Q: The target is an immunity repressor protein from Bacillales.

Target sequence: MLAQRLRFTRKAKKLTQEELAKIVNTTKGTISNYENGHSTPSNEMLSLLADALDTTTDYLLGRTDNPSSTSKTRLPELSEKDERDIAKRLKKFKEEIEKSDGLAFSGEPLSEEARESLIESIEHIFRMTQRINKKYTPKKYSKDE

Starting minibinder: SLRERAERFARQNPDFTEPAAILLAILEFLEEHAGSGRFREFLEKILERVLDFLEEVAERIRR

Structure prediction before any mutation:
């Protein structure tokens, strides 16, 4: 879990292994070993990696699914209309995923736990995306501070 | 590929790094565990629609 999250978060920040290594005062080979699961970073190194990647140690360790620092984002809260829109989109995906359970007899199905996790992840994506949308929905006359 | 689209989207849209990272994690999990077949193609189609939504919002914001 750590190895995968470290790799994804590094790539999302557009850093090479060498660039990340320089930021945290280590070698490219050390970063590669962390991302391949051959080594586990110390608590100190993990904190440095989290800071460099603008994420948390809890996320890298798999203790949370939220890659952001807790509550440091200043994204607007969702309205009741936003919540209905998200629920509507999610309902459609839930129905489609449940229908694919019938396809499991001909293929490689997801477990019930995996399906629930997928749906929750999609919901999280939609909620974060709508909050970003609200932050950046400017109108020419709307100069809010 | 869908994974490459998502990676490009994340590079081009830094404000969406967090939702894109979640989407990429799902895509990597799918590649590692779902194998090949109609079920995998179905899930990729669903995830493509999620990425389409992200791209739509990002484009709207840039206007």
């Amino acid at each position: 879990m750590l190895a995968q999250r470290l790799r994804f978060t590094r790539k999302a920040k557009k850093l090479t292994q060498e660039e990340l290594a320089k930021i945290v005062n280590t070698t490219k080979g050390t970063i590669s070993n962390y991302e391949n699961g051959h080594s586990t970073p110390s608590n100190e190194m993990l904190s440095l990696l989290a800071d460099a990647l603008d994420t948390t140690t809890d996320y890298l360790l798999g203790r949370t699914d939220n890659p952001s620092s807790t509550s440091k984002t200043r994204l607007p809260e969702l309205s009741e209309k936003d919540e209905r829109d998200i629920a509507k989109r999610l309902k459609k995906f839930k129905e489609e995923i449940e229908k694919s359970d019938g396809l499991a007899f001909s293929g490689e199905p997801l477990s019930e736990e995996a399906r629930e996790s997928l749906i929750e992840s999609i919901e999280h994506i939609f909620r974060m995306t709508q909050r970003i949308n609200k932050k950046y929905t400017p109108k020419k006359y709307s100069k809010d501070e | 590929s869908l994974r490459e689209r998502a990676e490009r989207f994340a590079r081009q849209n830094p404000d969406f790094t967090e939702p894109a990272a979640i989407l990429l994690a799902i895509l990597e999990f799918l590649e590692e565990h779902a194998g090949s077949g109609r079920f995998r193609e179905f899930l990729e189609k669903i995830l493509e629609r999620v990425l389409d939504f992200l791209e739509e919002v990002a484009e709207r914001i840039r206007r």

A: All structures and outcomes here are computed predictions about the interface, not measurements.

Q: The first design carries E18D, A34L and L54Q. Binder Glu18 hydrogen-bonds to target Ser68, and binder Leu54 meets target Ile125 and Thr129. Is it an upgrade?

A: No, it's a predicted sideways move, so the starting binder remains the parent. The hydrogen bond and one contact at position 54 disappear, perhaps offset by binder Leu34 reaching target Leu110.

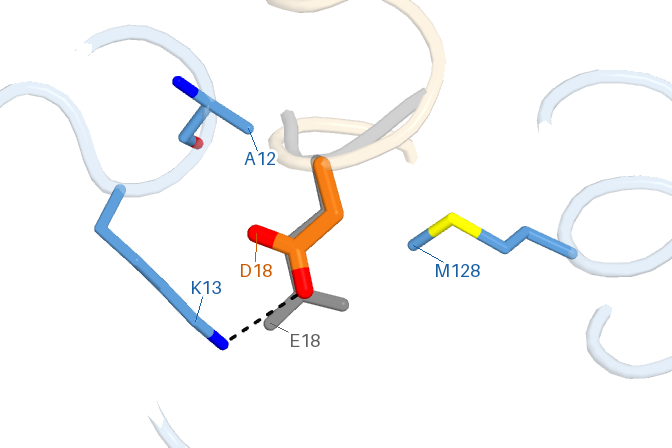
E18D near target Ala12, Lys13 and Met128, with the old binder overlaid on the new pose (old side chain gray, new orange, target blue). These views use one predicted model apiece and draw its polar contacts as dashes; the description keeps to bonds found in a majority of the models.

Q: Next come Q12L, E18A and E28R. Binder Glu28 rests against target Phe8. True or false: this binds less tightly.

A: False; predicted binding is roughly equal, and the parent stays. Contacts with target Phe8 and Ser68 vanish, suggesting both are dispensable.

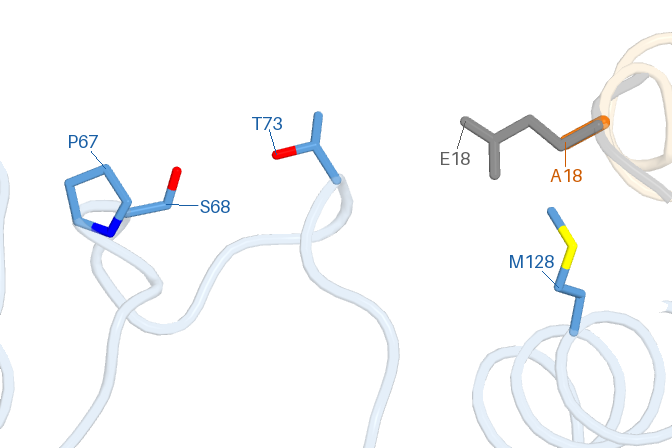
E18A near target Pro67, Ser68 and Met128.

Q: What would you expect from I26A, R38G and F42Y? Binder Ile26 contacts target Leu118 and Ser121; binder Phe42 contacts target Glu96, Ile97 and Ser100.

A: Expect stronger binding; this becomes the parent. Binder Tyr42 hydrogen-bonds to the target's Glu96 backbone and reaches its Leu103 and Phe105. Binder Gly38's backbone bonds to target Ser106, while binder Ala26 only grazes its neighbors. A better grip on this target loop may explain the gain.

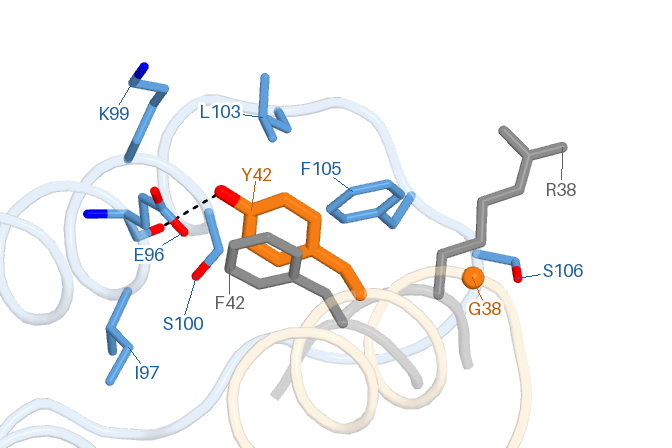
F42Y and R38G near target Glu96, Phe105 and Ser106.

Q: Is the binder improved by D15N, E18S, H33F and F53A? Binder Asp15 hydrogen-bonds to target Tyr136, and binder Phe53 lies against target Arg89, Phe126 and Thr129.

A: It appears not; predicted binding worsens greatly, so the parent stays. No reliable pose emerges. Removing the ring at position 53 could leave a cavity, but that is conjecture.

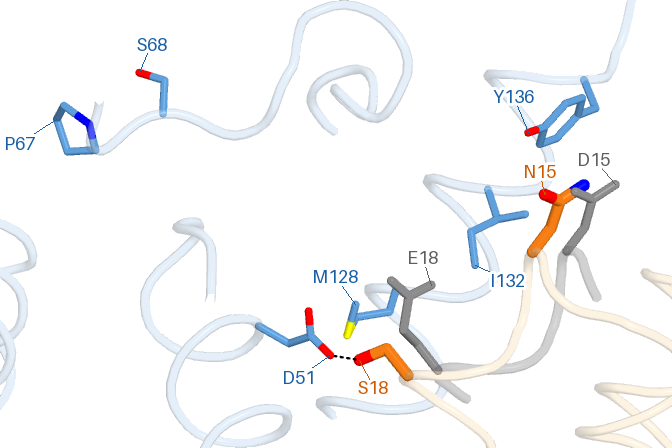
E18S and D15N near target Met128 and Tyr136.

Q: Briefly, what is the expected effect of D15Y, E18V, A25E and E31R? Binder Asp15, Glu18 and Ala25 touch target Tyr136, Met128 and Phe8, respectively.

A: They are expected to enhance binding, and carry forward. Binder Tyr15 leans on target Tyr136, and binder Glu25 forms a salt bridge with target Arg7. Aromatic packing or charge pairing could contribute.

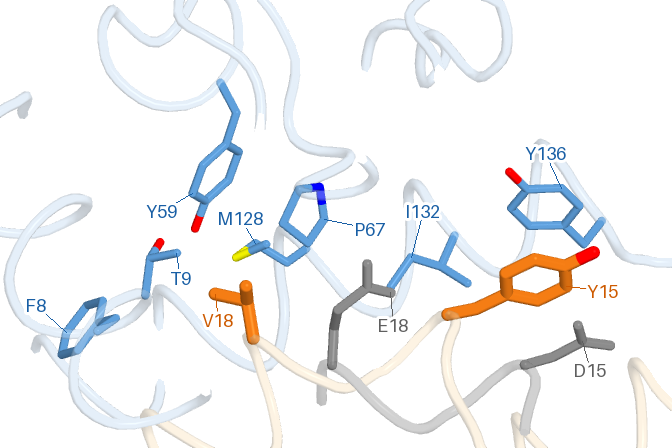
E18V and D15Y near target Met128 and Tyr136.

Q: Consider F16H, L23F and R49Y. Binder Phe16 and Leu23 touch target Ile132 and Ile125; binder Arg49 meets target Phe93 and pairs with its Glu96. Do they raise, lower or preserve binding?

A: They lower predicted binding sharply and are dropped. Positions 16 and 23 keep their partners, but binder Tyr49 makes no lasting contact, a plausible cause.

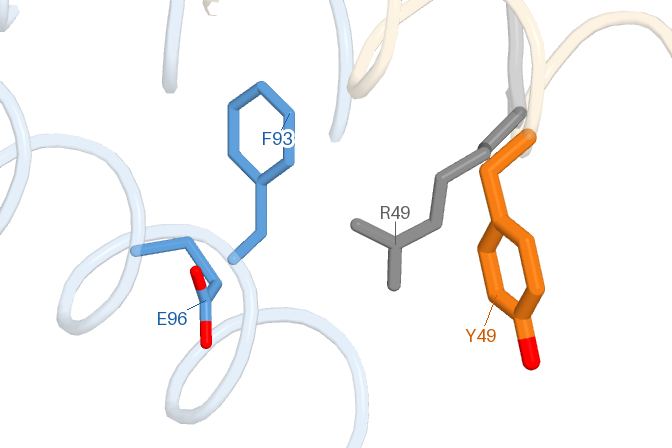
R49Y near target Phe93 and Glu96.

Q: Are F39L, L43Y and L47Q an upgrade? Binder Phe39 lies along the target's Phe105 loop; binder Leu43 and Leu47 meet target Ile97 and Leu118.

A: No, a sideways move is predicted, and the parent stays. Binder Tyr43 gains a hydrogen bond to target Ser100, possibly balancing reduced packing at positions 39 and 47.

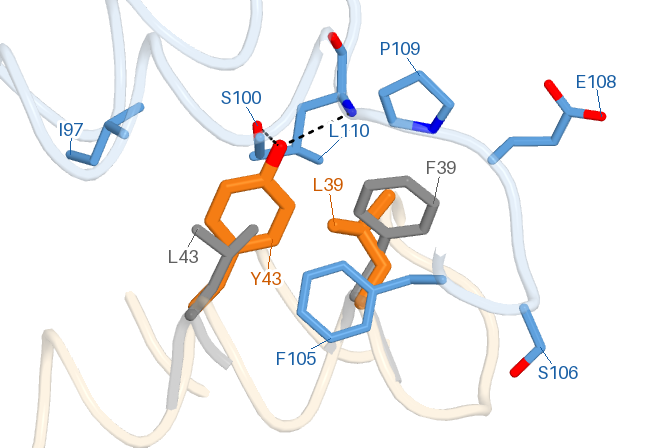
F39L and L43Y near target Ser100, Phe105 and Leu110.

Q: Take V18G, I22V and F53Y. Binder Val18 touches target Met128; binder Ile22 touches target Phe8, Ser121, His124 and Ile125. True or false: binding weakens.

A: False; modelled binding tightens, giving a new parent. Binder Val22 picks up target Met128 as binder Gly18 nearly leaves it, and binder Tyr53 keeps the old ring's partners. Smaller side chains may help the helix settle.

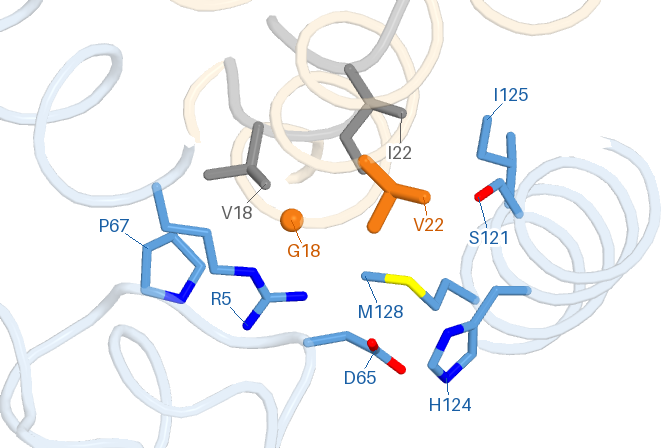
I22V and V18G near target Ser121, Ile125 and Met128.

Q: What would you expect from L24Y, E25A and E32H? None of these binder positions now contacts the target consistently.

A: Expect weaker binding; the parent stays. Binder Tyr24 and Ala25 reach target Phe8 and Gln4. Binder Arg11 approaches target Lys14, possibly causing repulsion, but the contacts offer no clear explanation.

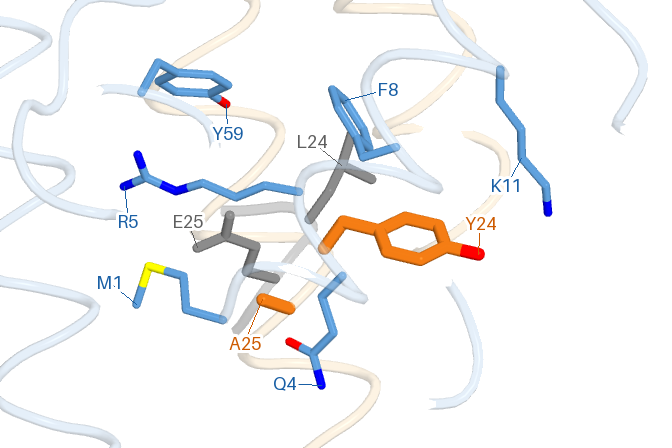
L24Y and E25A near target Gln4 and Phe8.

Q: Do F29V, E32I, G37A and I61E improve the binder? Its Phe29 covers target Ala114 and Ser117, and its Ile61 meets target Ile132 and Tyr136.

A: It appears not; predicted binding is far worse, so they are dropped. Binder Val29 loses target Ser117, and binder Glu61 loses target Ile132. Lost packing, or charge beside a hydrophobic patch, may be responsible.

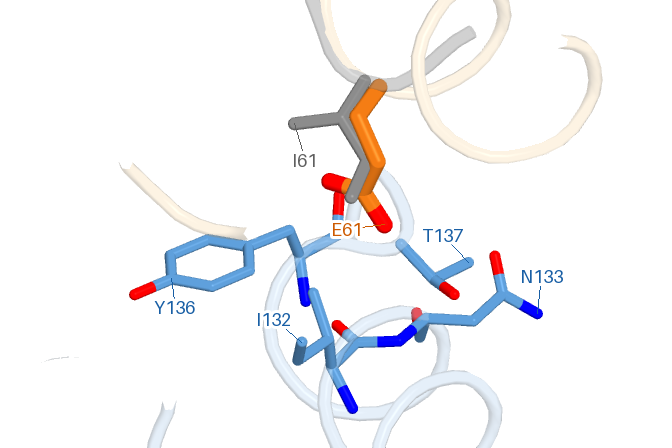
I61E near target Ile132 and Tyr136.

Q: In short, what should P19A, A26L and F39Y do? Binder Pro19 sits against target Met128 and Ile132, and binder Phe39 against the target loop.

A: They are expected to diminish binding; the parent stays. Binder Leu26 and Tyr39 add contacts, but binder Ala19 only brushes the target. Losing proline's fit, or crowding elsewhere, may outweigh the additions.

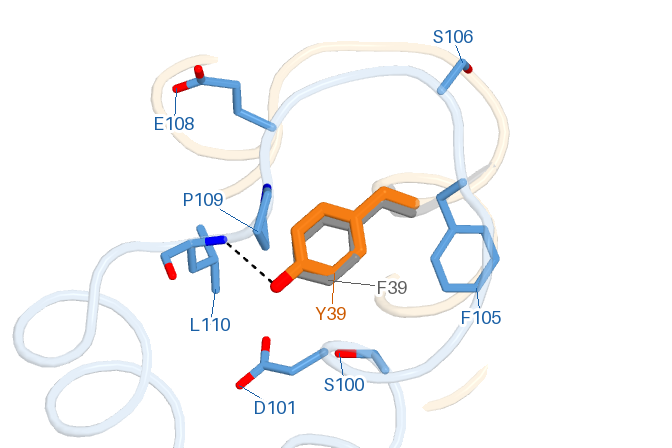
F39Y near target Phe105, Pro109 and Leu110.

Q: Consider Y15F, F16Y and F39W. Binder Tyr15 and Phe16 touch target Tyr136 and Ile132. Does binding rise, fall or hold?

A: It is predicted to fall, so none is kept. Binder Tyr16 hydrogen-bonds to target Asn133 and binder Trp39 spreads across the loop, but binder Val57 and Ile61 lose contacts. Added bulk may displace that helix end.

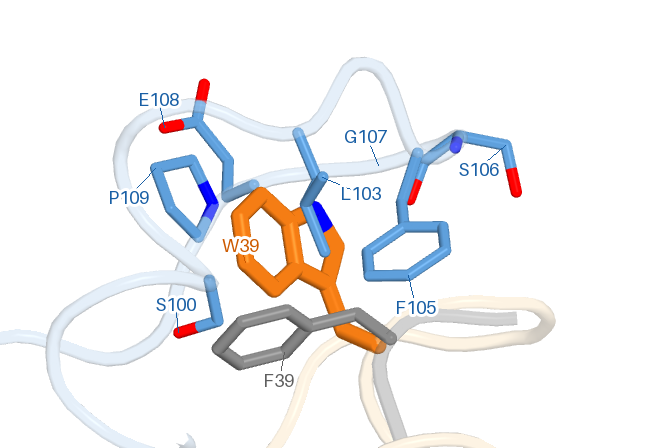
F39W near target Phe105, Gly107 and Pro109.

Q: Are A21M, E25Y, A26Y and G38S an upgrade? Binder Ala26 grazes target Leu118 and Ser121; binder Gly38 hydrogen-bonds to target Ser106.

A: No, they're a large predicted downgrade, and the parent stays. Binder Tyr26 bonds to target Ser117, yet neighboring packing and position 38's hydrogen bonds disappear. Both sites may need small residues.

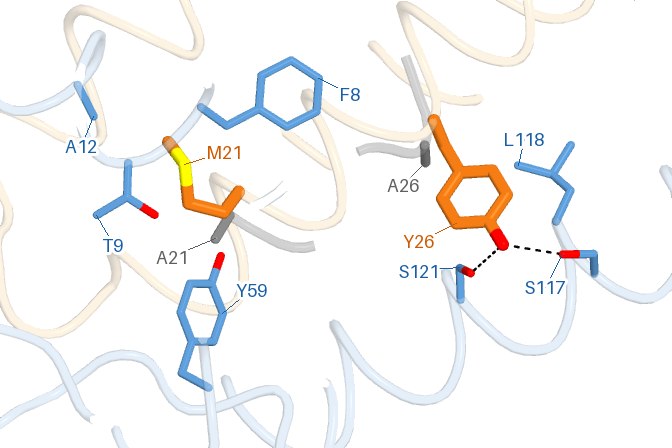
A26Y and A21M near target Phe8, Ser117 and Leu118.

Q: Now R11Q, F39M and R63Q. Of these binder residues, only Phe39 holds the target steadily, along its loop. True or false: binding weakens.

A: False; predicted binding is tighter, and this becomes the parent. Binder Met39 contacts target Ser100, Phe105 and Pro109. Its flexibility may suit the loop, though removing two positive charges could also matter.

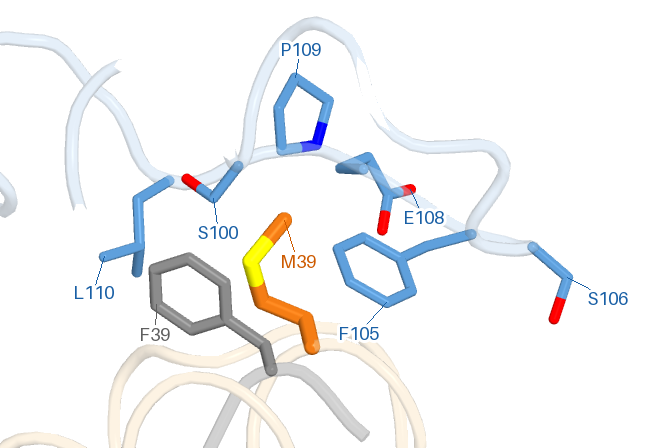
F39M near target Ser100, Phe105 and Pro109.

Q: What would you expect from P19L, E25Q and Y42V? Binder Pro19 still meets target Met128 and Ile132, and binder Tyr42 spans target Glu96 to Phe105.

A: Expect much weaker binding; the parent stays. The pose shifts, binder Leu19 loses target Ile132, and binder Val42 retains only target Ser100. Valine is probably too short to secure the loop.

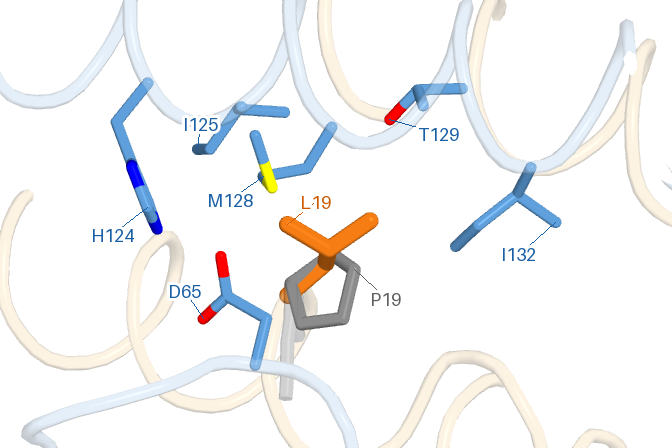
P19L near target Ile125, Met128 and Ile132, with the old binder overlaid on the new pose.

Q: Is the binder improved by Q12E, I46L and R60A? Its Ile46 touches target Phe93, Glu96 and Ile97; its Arg60 hydrogen-bonds to target Asn133.

A: It appears not; predicted binding hardly changes, and the parent stays. Binder Ala60 loses contact and binder Arg49 loses its salt bridge, perhaps offset by new hydrogen bonds from binder Gly38 and Tyr42.

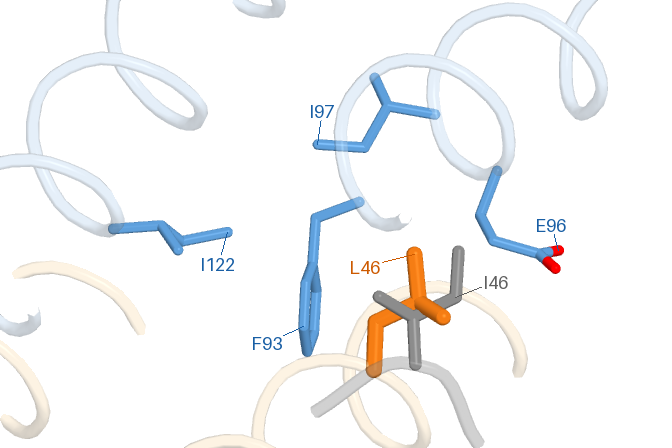
I46L near target Phe93, Glu96 and Ile97.

Q: Which design is best overall?

A: The parent formed by R11Q, F39M and R63Q, which is predicted to bind far better than the start. It also carries D15Y, E18G, I22V, A25E, I26A, E31R, R38G, F42Y and F53Y.

Its sequence: SLRERAERFAQQNPYFTGPAAVLLEALEFLREHAGSGGMREYLEKILERVLDYLEEVAERIRQ

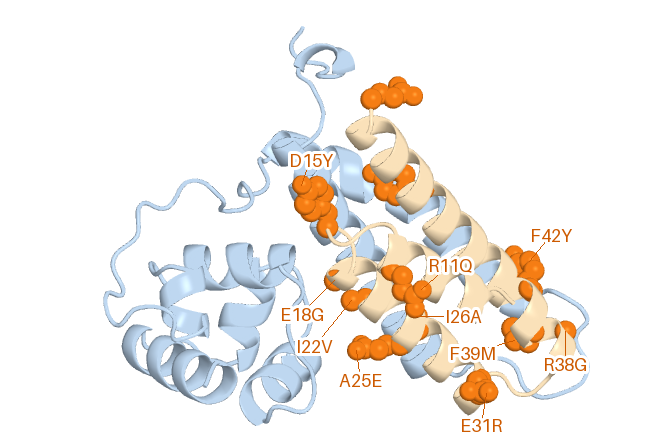
The final complex, target pale blue and binder pale orange, with changed side chains as orange spheres.

Q: What does this target want from a binder?

A: The predictions favor a hydrophobic face, with binder Leu43, Ile46, Leu47, Val50 and an aromatic at 53 against target Phe93, Ile97, Ile122 and Phe126. Binder Arg49 borders it, while binder Pro19 and Val22 cover target Met128. At the target loop, they favor binder Tyr42, Gly38 and a flexible Met39, with small Ala26 on the neighboring helix.

They disfavor bulk at binder position 26, larger rings at 39, charge at 61, shrinking 29, 42 or 53, and replacing Pro19 or Arg49. Because the mutations come in groups, each preference remains an inference.